# Swapping side chains on a nanobody against a BLUF domain-containing protein

The target is the BLUF domain-containing protein from Candidatus Methylophosphatis roskildensis.

Target sequence: MENDYESTHSIELHCLLYVSSAIRLLSEKEMEHLLSRARARNEEAGVTGILLHREGSFMQYLEGPKDGLAPIYRIIEQDPLHTGIIELINEPVSVREFPTWSMAFGTKDVRAFAYMDRHASPLHPALKPNQSVASPAVCVLNGFWNC

Starting nanobody: QVQLQESGGGLVQAGGSLRLSCAASGNNAIFISMGWYRQAPGKERELVASIMIPGRTDYADSVKGRFTISRDNAKNTVYLQMNSLKPEDTAVYYCAALAIIRGPKTPRRSLIFQYWGQGTQVTVSS

Predicted starting complex, target first:
Amino acid sequence: MENDYESTHSIELHCLLYVSSAIRLLSEKEMEHLLSRARARNEEAGVTGILLHREGSFMQYLEGPKDGLAPIYRIIEQDPLHTGIIELINEPVSVREFPTWSMAFGTKDVRAFAYMDRHASPLHPALKPNQSVASPAVCVLNGFWNC
Amino acid sequence: QVQLQESGGGLVQAGGSLRLSCAASGNNAIFISMGWYRQAPGKERELVASIMIPGRTDYADSVKGRFTISRDNAKNTVYLQMNSLKPEDTAVYYCAALAIIRGPKTPRRSLIFQYWGQGTQVTVSS
Repeated sequence: MENDYESTHSIELHCLLYVSSAIRLLSEKEMEHLLSRARARNEEAGVTGILLHREGSFMQYLEGPKDGLAPIYRIIEQDPLHTGIIELINEPVSVREFPTWSMAFGTKDVRAFAYMDRHASPLHPALKPNQSVASPAVCVLNGFWNC
Repeated sequence: QVQLQESGGGLVQAGGSLRLSCAASGNNAIFISMGWYRQAPGKERELVASIMIPGRTDYADSVKGRFTISRDNAKNTVYLQMNSLKPEDTAVYYCAALAIIRGPKTPRRSLIFQYWGQGTQVTVSS
């Protein structure tokens, strides 16, 4: 038998964390369209996660089947709305951090706050300060959001 | 093993300038945040400036407008340009880095560690 990471009979949960630079602020209609498409494709692929936007940067965490994540990441890499993608974590995981969210969303950009507030998800528990037991990905997300 | 190599400290007259450098190295490390803290005698170590990938910076109020942090991501090197120095800036300056360390290939697990340099003295004479 192959190892877990190469098994063809295993449903292996995988995660991806990256950071990037936003090129510009999106219009309300553009953001609504982007979020709607991202959530729909994540749902179809069994992918859950969170997208954070702060001070001209995006950080995104995605989790799900490896076969579902790979096509989504390819789309993300080609998205013209951001540049300078830096992959931080890309590895198997044992549990989902965001199991009920096809794409949670949060922003601290004051200029976009009115629009984004209508589309932002409630404060996710992983983003609360002082998480005592947290995965590496949650630690990085927390640092990005709260520091 | 991660190492932080600091340079650029020294003695300078008030109003002068110094540039600190900190080069980070380490196998299987991604340095997601780097920056500078300082500690004057009898005081707690305090943040001076930090930079998080892809470029967000943060500064202590006492140094805004005088100090500039920048980073060469290809070299994992952070710089602190310190202008208009005051005697109150006298301290030991410590480089700090937050890094993701990649674990064994199978199964791969990433770990997060904070690293510190040994410190470099900055002395600003009146």

The structures and the binding effects described here all come from computation; none has been measured.

## 1. R56T + T106G

Q: Counting straight along the nanobody chain, R56 sits in CDR2 and T106 in CDR3. What happens when R56 becomes the shorter, uncharged T and T106 becomes G?

A: Predicted affinity stays about where it was, so the starting design remains the parent. The binder's R56 lies close to the target's R54, a like charge, but it also packs against E55 and hydrogen-bonds to the backbone of C147. T56 keeps only a packing contact with C147. Relief from the like charge may roughly cancel the lost contacts. Residue 106 has no steady target contact in either form, and the whole pose shifts a little.

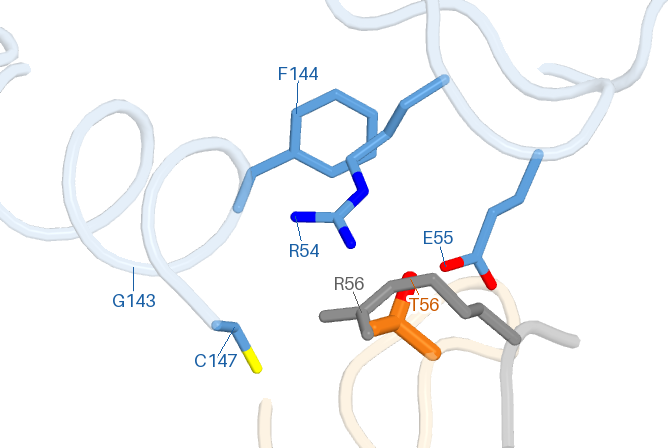
Close-up of R56T, with the old side chain in gray, the new one in orange and the target's R54, E55, G143, F144 and C147 in blue. Only one of the repeated predictions is pictured each time, with dashes for its possible hydrogen bonds; the discussion ignores those that don't recur across predictions.

## 2. I100H + T106F

Q: Both positions are in CDR3. How does the parent respond when greasy I100 becomes the polar ring of H, and T106 becomes the large aromatic F?

A: A large predicted loss follows, and the parent stays. I100 packs against the target's L88, I89 and V140, a greasy patch formed by a strand and a helix. With the two swaps in place, the model no longer settles on a trustworthy position for either residue. A polar H probably suits that patch poorly, but F106 arrives at the same time, so the blame cannot be divided.

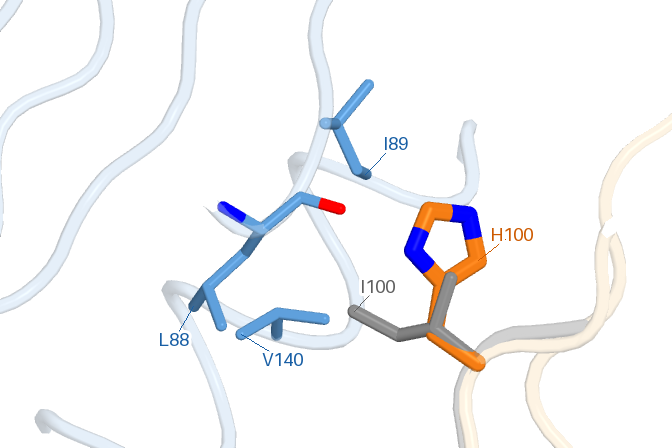
Close-up of I100H, the variant laid onto the earlier design's pose, with the target's L88, I89 and V140.

## 3. I53T

Q: I53 is in CDR2. Can T, which is similarly branched but smaller and more polar, take its place?

A: The modelled interaction gets much weaker, and the parent is kept. I53 packs against V19, I86 and L88, all greasy strand residues of the target. T53 has no reliably modelled placement. Since this swap is made alone, the loss belongs to it, and the likely reason is that T offers less greasy surface to a greasy patch.

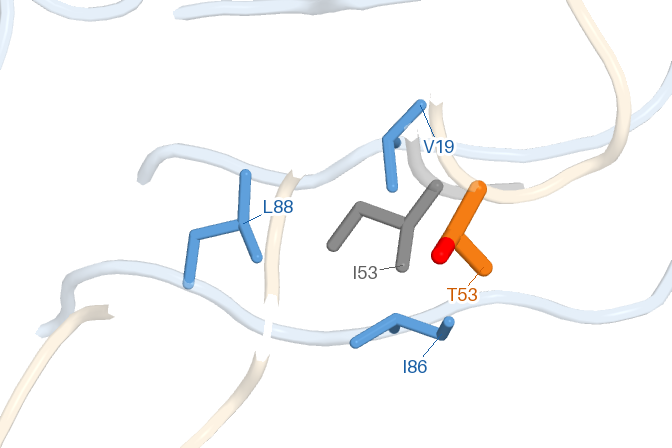
Close-up of I53T, with the target's V19, I86 and L88.

## 4. S110N

Q: S110 is a small polar residue in CDR3. Does N, also polar but larger, do the same job?

A: No: this swap is expected to reduce affinity sharply, and the parent does not change. S110 packs on the target's I89 and hydrogen-bonds to E91 through both its backbone and its side chain. For N110 the model gives no dependable position. N can hydrogen-bond too, so polarity alone does not seem to be enough; its extra bulk is a plausible problem.

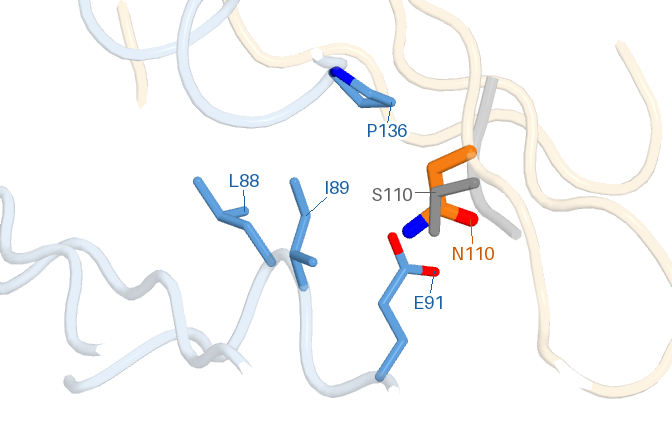
Close-up of S110N, with the target's L88, I89, E91 and P136.

## 5. S110R

Q: What if the same CDR3 position carries R, whose positive charge might attract the target's negative E91?

A: Predicted affinity decreases greatly, so S110 stays in the parent. The serine's packing on I89 and its paired hydrogen bonds to E91 are not replaced by anything the model can place with confidence. Opposite charges attract in principle, but R is far larger than S, and its size may outweigh that attraction here.

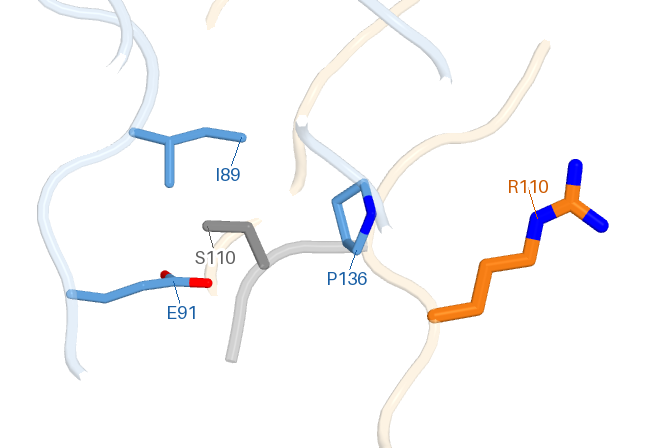
Close-up of S110R, the variant laid onto the earlier design's pose, with the target's I89, E91 and P136.

## 6. I53L + R56P

Q: Two CDR2 residues change together: I53 to L, which is equally greasy but shaped differently, and R56 to the uncharged, nonpolar P. What is the result?

A: The pair brings a predicted gain, and the design with L53 and P56 becomes the new parent. L53 packs on I86 alone, where I53 also reached V19 and L88. P56 packs on the target's R54, E55, S57 and F144, and the like charge beside R54 is gone. The pose shifts too: T57 gains a backbone hydrogen bond to E55, D58 packs on C147, and R102 forms a salt bridge with E87. Nonpolar contact at 56 may help, since merely removing the charge with T56 brought no gain, but no variant separates the two swaps.

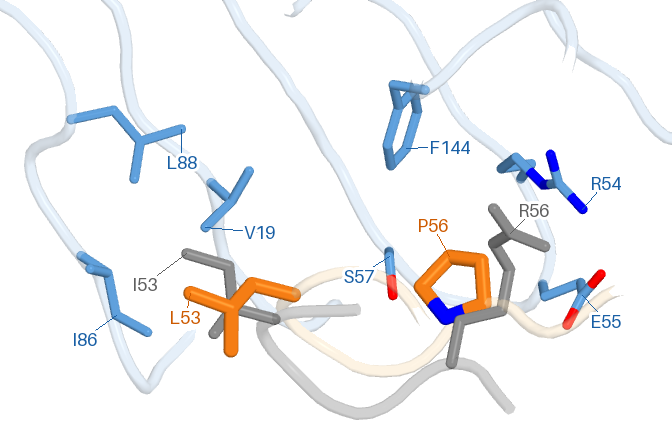
Close-up of R56P and I53L, with the target's V19, R54, E55, S57, I86, L88 and F144.

## 7. R108G + I112L

Q: In CDR3, R108 loses its whole side chain by becoming G, while I112 becomes the equally greasy L. Does the parent notice?

A: Hardly; the modelled interaction is about as strong as before, and neither swap is carried forward. R108 makes only slight contact with the target's N90, E91 and P92, and G108 still grazes the last two. At 112, packing moves from P136 to V140, which trades one nonpolar neighbor for another. The salt bridge from R102 to E87 disappears without a clear cost.

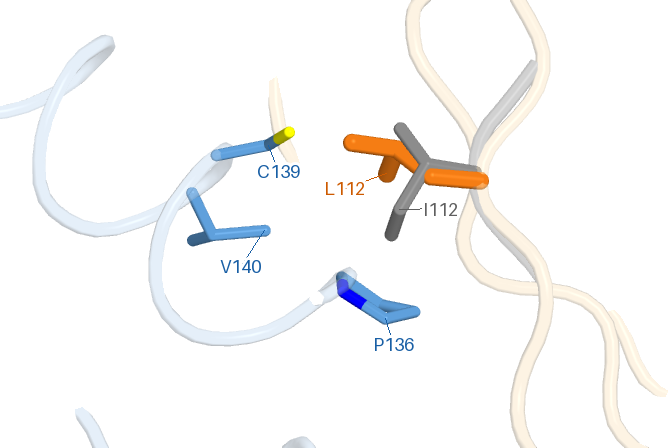
Close-up of I112L, with the target's P136, C139 and V140.

## 8. P54V + R108L

Q: P54, in CDR2, becomes the branched V, and R108, in CDR3, becomes the greasy L. Do these nonpolar replacements help?

A: They are expected to reduce affinity, and the parent keeps P54 and R108. P54 packs on the target's V19, S20 and S57; V54 holds V19 and S20 but exchanges S57 for S21. L108 makes only light contact with E91. Nearby, P56 loses S57, T57 loses its backbone hydrogen bond to E55, and R102 loses its salt bridge, while M52 gains C147. The loss may reflect this looser contact around S57, though the two swaps cannot be told apart.

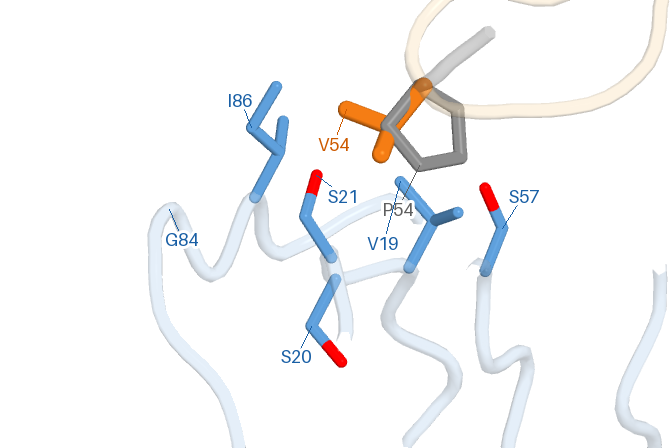
Close-up of P54V, with the target's V19, S20, S21, S57, G84 and I86.

## 9. R102L + R108E

Q: Two positive CDR3 residues change, R102 to greasy L and R108 to negative E. How does the interface take this shift in charge?

A: Badly: there is a large predicted loss, and the parent is unchanged. R102 forms a salt bridge with the target's E87, whereas L102 only grazes L88. E108 stays in slight contact with E91, another negative residue, so like charges may contribute to the loss. S110 also loses its packing on I89, while I112 gains V140. The share due to each swap remains unknown.

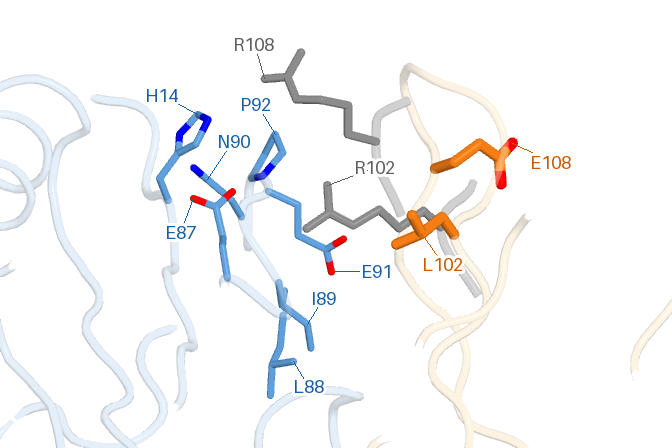
Close-up of R108E and R102L, with the target's H14, E87, L88, I89, N90, E91 and P92.

## 10. S110V

Q: N and R have been tried at 110. What does V do there, being compact but unable to hydrogen-bond through its side chain?

A: The modelled interaction gets weaker, and S110 remains. V110 still packs on I89, adds P136 and keeps the backbone hydrogen bond to E91. What it cannot keep is the side-chain hydrogen bond to E91, which is the likeliest reason for the loss. P54's packing on S20 and the salt bridge between R102 and E87 also go.

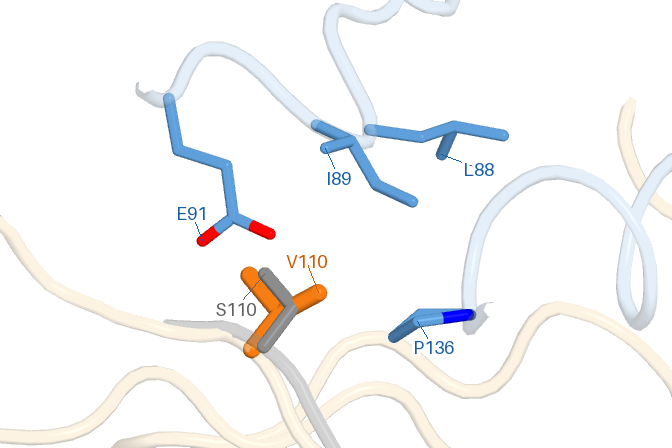
Close-up of S110V, with the target's L88, I89, E91 and P136.

## 11. S50H + D58P

Q: At the two ends of CDR2, small S50 becomes the larger H and negative D58 becomes the rigid, uncharged P. Is this a useful exchange?

A: Predicted affinity decreases, so the parent carries on as it was. S50 only brushes the target's C147, and H50 has no steady contact at all. P58 still packs on C147, just as D58 does. Around them, M52 loses G143, and both P54 and P56 lose S57, while P56 gains C147 and G55 gains a backbone hydrogen bond to S57. These mixed changes do not identify a cause.

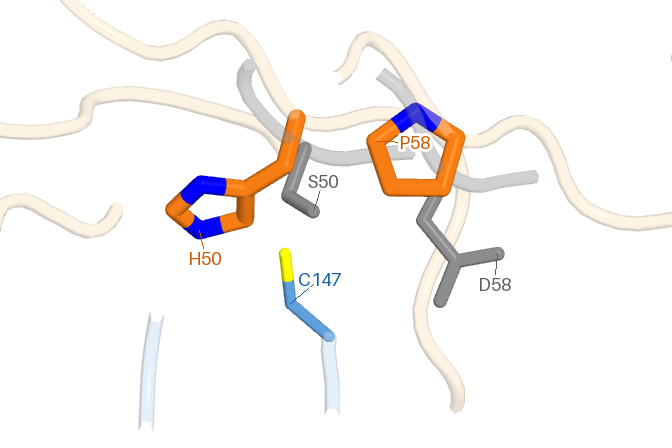
Close-up of D58P and S50H, with the target's C147.

## 12. I30V

Q: I30 is in CDR1. Does it matter if it becomes V, just as greasy in kind but one carbon shorter?

A: It does, with a predicted loss, and I30 stays in the parent. I30 packs against the target's L88, while V30 only grazes it. The smaller side chain probably covers less of that greasy residue. Elsewhere, S110 loses its packing on I89, and R102 exchanges its salt bridge with E87 for a hydrogen bond to the backbone of L88.

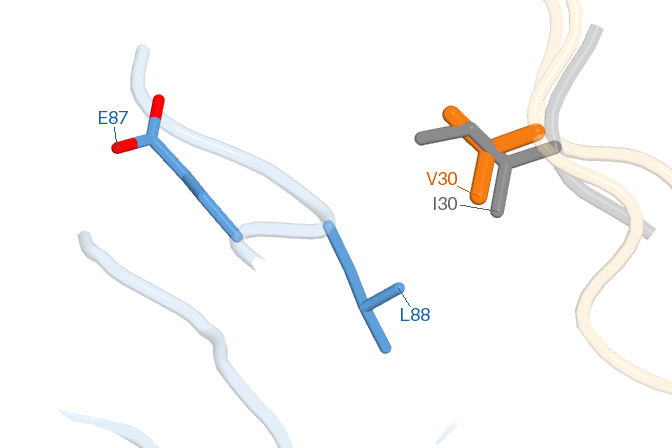
Close-up of I30V, with the target's E87 and L88.

## 13. D58N

Q: D58, at the end of CDR2, becomes N, nearly the same size but without the negative charge. What follows?

A: This swap is expected to reduce affinity, and D58 is retained. Both D58 and N58 pack on the target's C147, so the direct contact does not explain the result. Away from the site, P54 loses S20 but gains a backbone hydrogen bond to S57, I100 loses L88, and the salt bridge from R102 to E87 goes. The missing charge may matter, but no contact shows how.

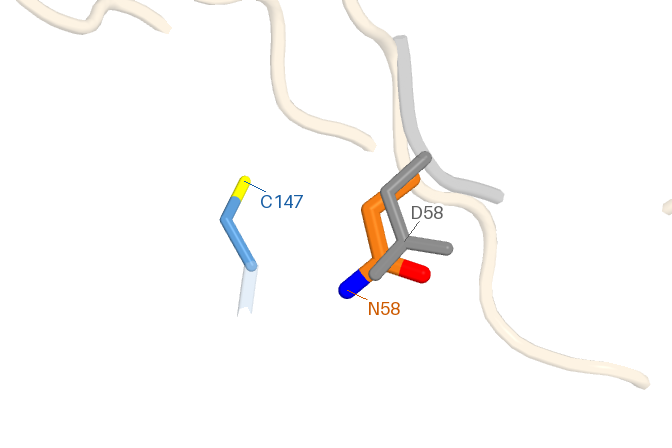
Close-up of D58N, with the target's C147.

## 14. P56I

Q: Position 56 in CDR2 now holds P. What does the larger, greasier I do there?

A: Predicted affinity increases, and I56 joins L53 in the new parent. I56 keeps the packing on the target's R54, S57 and F144 but gives up E55. T57's backbone hydrogen bond to E55, D58's packing on C147 and R102's salt bridge with E87 are lost as well. The contact changes alone would not predict a gain; a greasier side chain beside F144 is a reasonable guess at the reason.

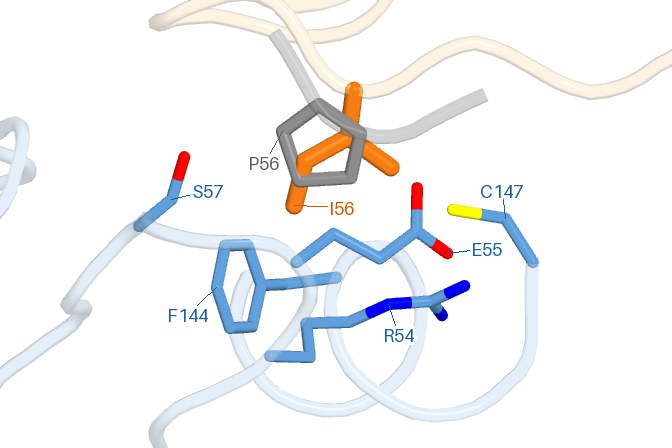
Close-up of P56I, with the target's R54, E55, S57, F144 and C147.

## 15. T57K + S110G

Q: T57, in CDR2, becomes the long, positive K, and S110, in CDR3, loses its side chain altogether as G. Can the parent absorb both?

A: It cannot; the predicted loss is large, and neither swap is kept. T57 and K57 alike make only slight contact with E55. S110 gives up its packing on I89 and both hydrogen bonds to E91, leaving G110 to graze E91 and P136. I30 also loses L88, and I100 loses I89 and V140. G has no side chain to hydrogen-bond with, which may be part of the cause, but K57 is not ruled out.

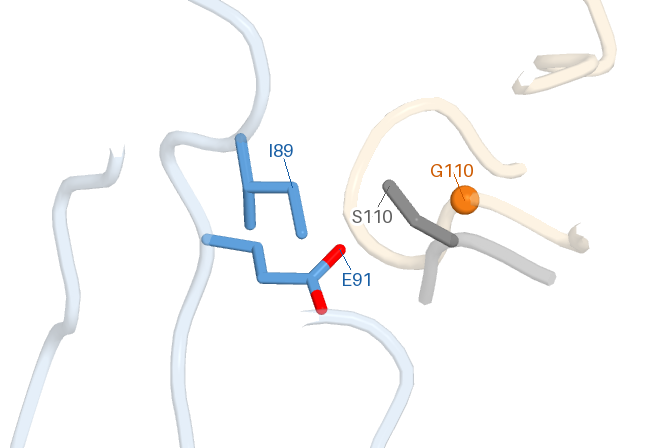
Close-up of S110G, with the target's I89 and E91.

## 16. M52F + R108N

Q: M52, in CDR2, becomes the aromatic F, and R108, in CDR3, becomes the shorter, uncharged N. How does this pair fare?

A: It is expected to enhance affinity, and both swaps enter the parent. M52 packs on the target's G143 and F144; F52 holds both and adds C147. R108 makes only slight contact with N90, E91 and P92, whereas N108 forms a backbone-to-backbone hydrogen bond with P92 and another hydrogen bond to S94. An aromatic ring near F144 and new polar contacts at 108 could both help, but they arrive together and cannot be ranked.

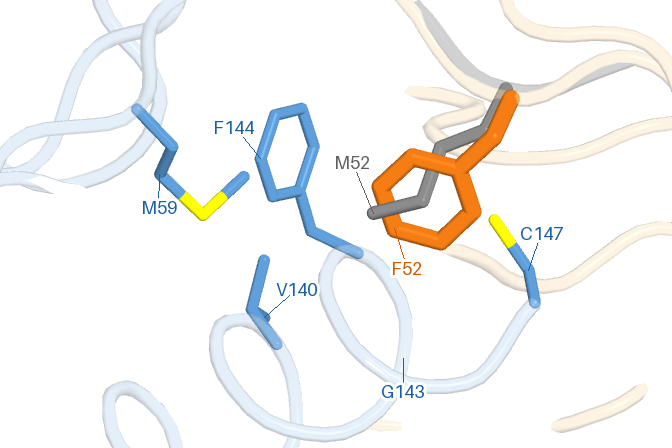
Close-up of M52F, with the target's M59, V140, G143, F144 and C147.

## The final design

Q: Which design ends up best overall?

A: It is the one from this last round, which carries M52F + I53L + R56I + R108N relative to the start. Together these swaps give a large predicted gain, with a confidently modelled interface.

Final nanobody: QVQLQESGGGLVQAGGSLRLSCAASGNNAIFISMGWYRQAPGKERELVASIFLPGITDYADSVKGRFTISRDNAKNTVYLQMNSLKPEDTAVYYCAALAIIRGPKTPNRSLIFQYWGQGTQVTVSS

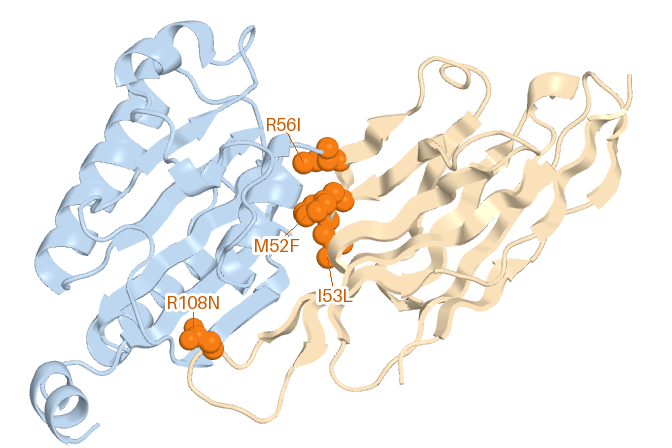
The whole final complex, target in pale blue and binder in pale orange, with the side chains that differ from the start as orange spheres.

## What this target wants from a binder

Q: Which positions carry the interface, and what does each need?

A: The predictions favor greasy side chains wherever the binder meets the target's nonpolar strand and helix residues. At 30, I is preferred to the shorter V against L88. At 53, I or L is workable while T is strongly disfavored, although L was tried only alongside P56. I100 faces L88, I89 and V140, and its one replacement, H, did badly together with F106. At 112, I and L look interchangeable, with the caveat that G108 came along with L.

Near R54 and F144, position 56 favors a nonpolar residue, with I ahead of P; a positive charge there sits close to the target's own. At 52, F looks promising beside F144, though it was tested only with N108.

Position 110 is the strictest. S is small and hydrogen-bonds to E91, and N, R and V each lose when swapped in alone; G also loses, in company with K57. At 108, N has the best result, but every swap there came with another, and a negative residue near E91 looks risky. D58 is best left alone, for reasons the contacts do not reveal, and P54 is the safer choice over V on similarly shared evidence.

Q: What should a designer avoid?

A: The predictions warn against polar replacements in the greasy patches, bulk at 110 and like charges facing each other. They also caution against leaning on a single contact: the salt bridge from R102 to E87 vanishes in rounds that lose, hold steady and gain.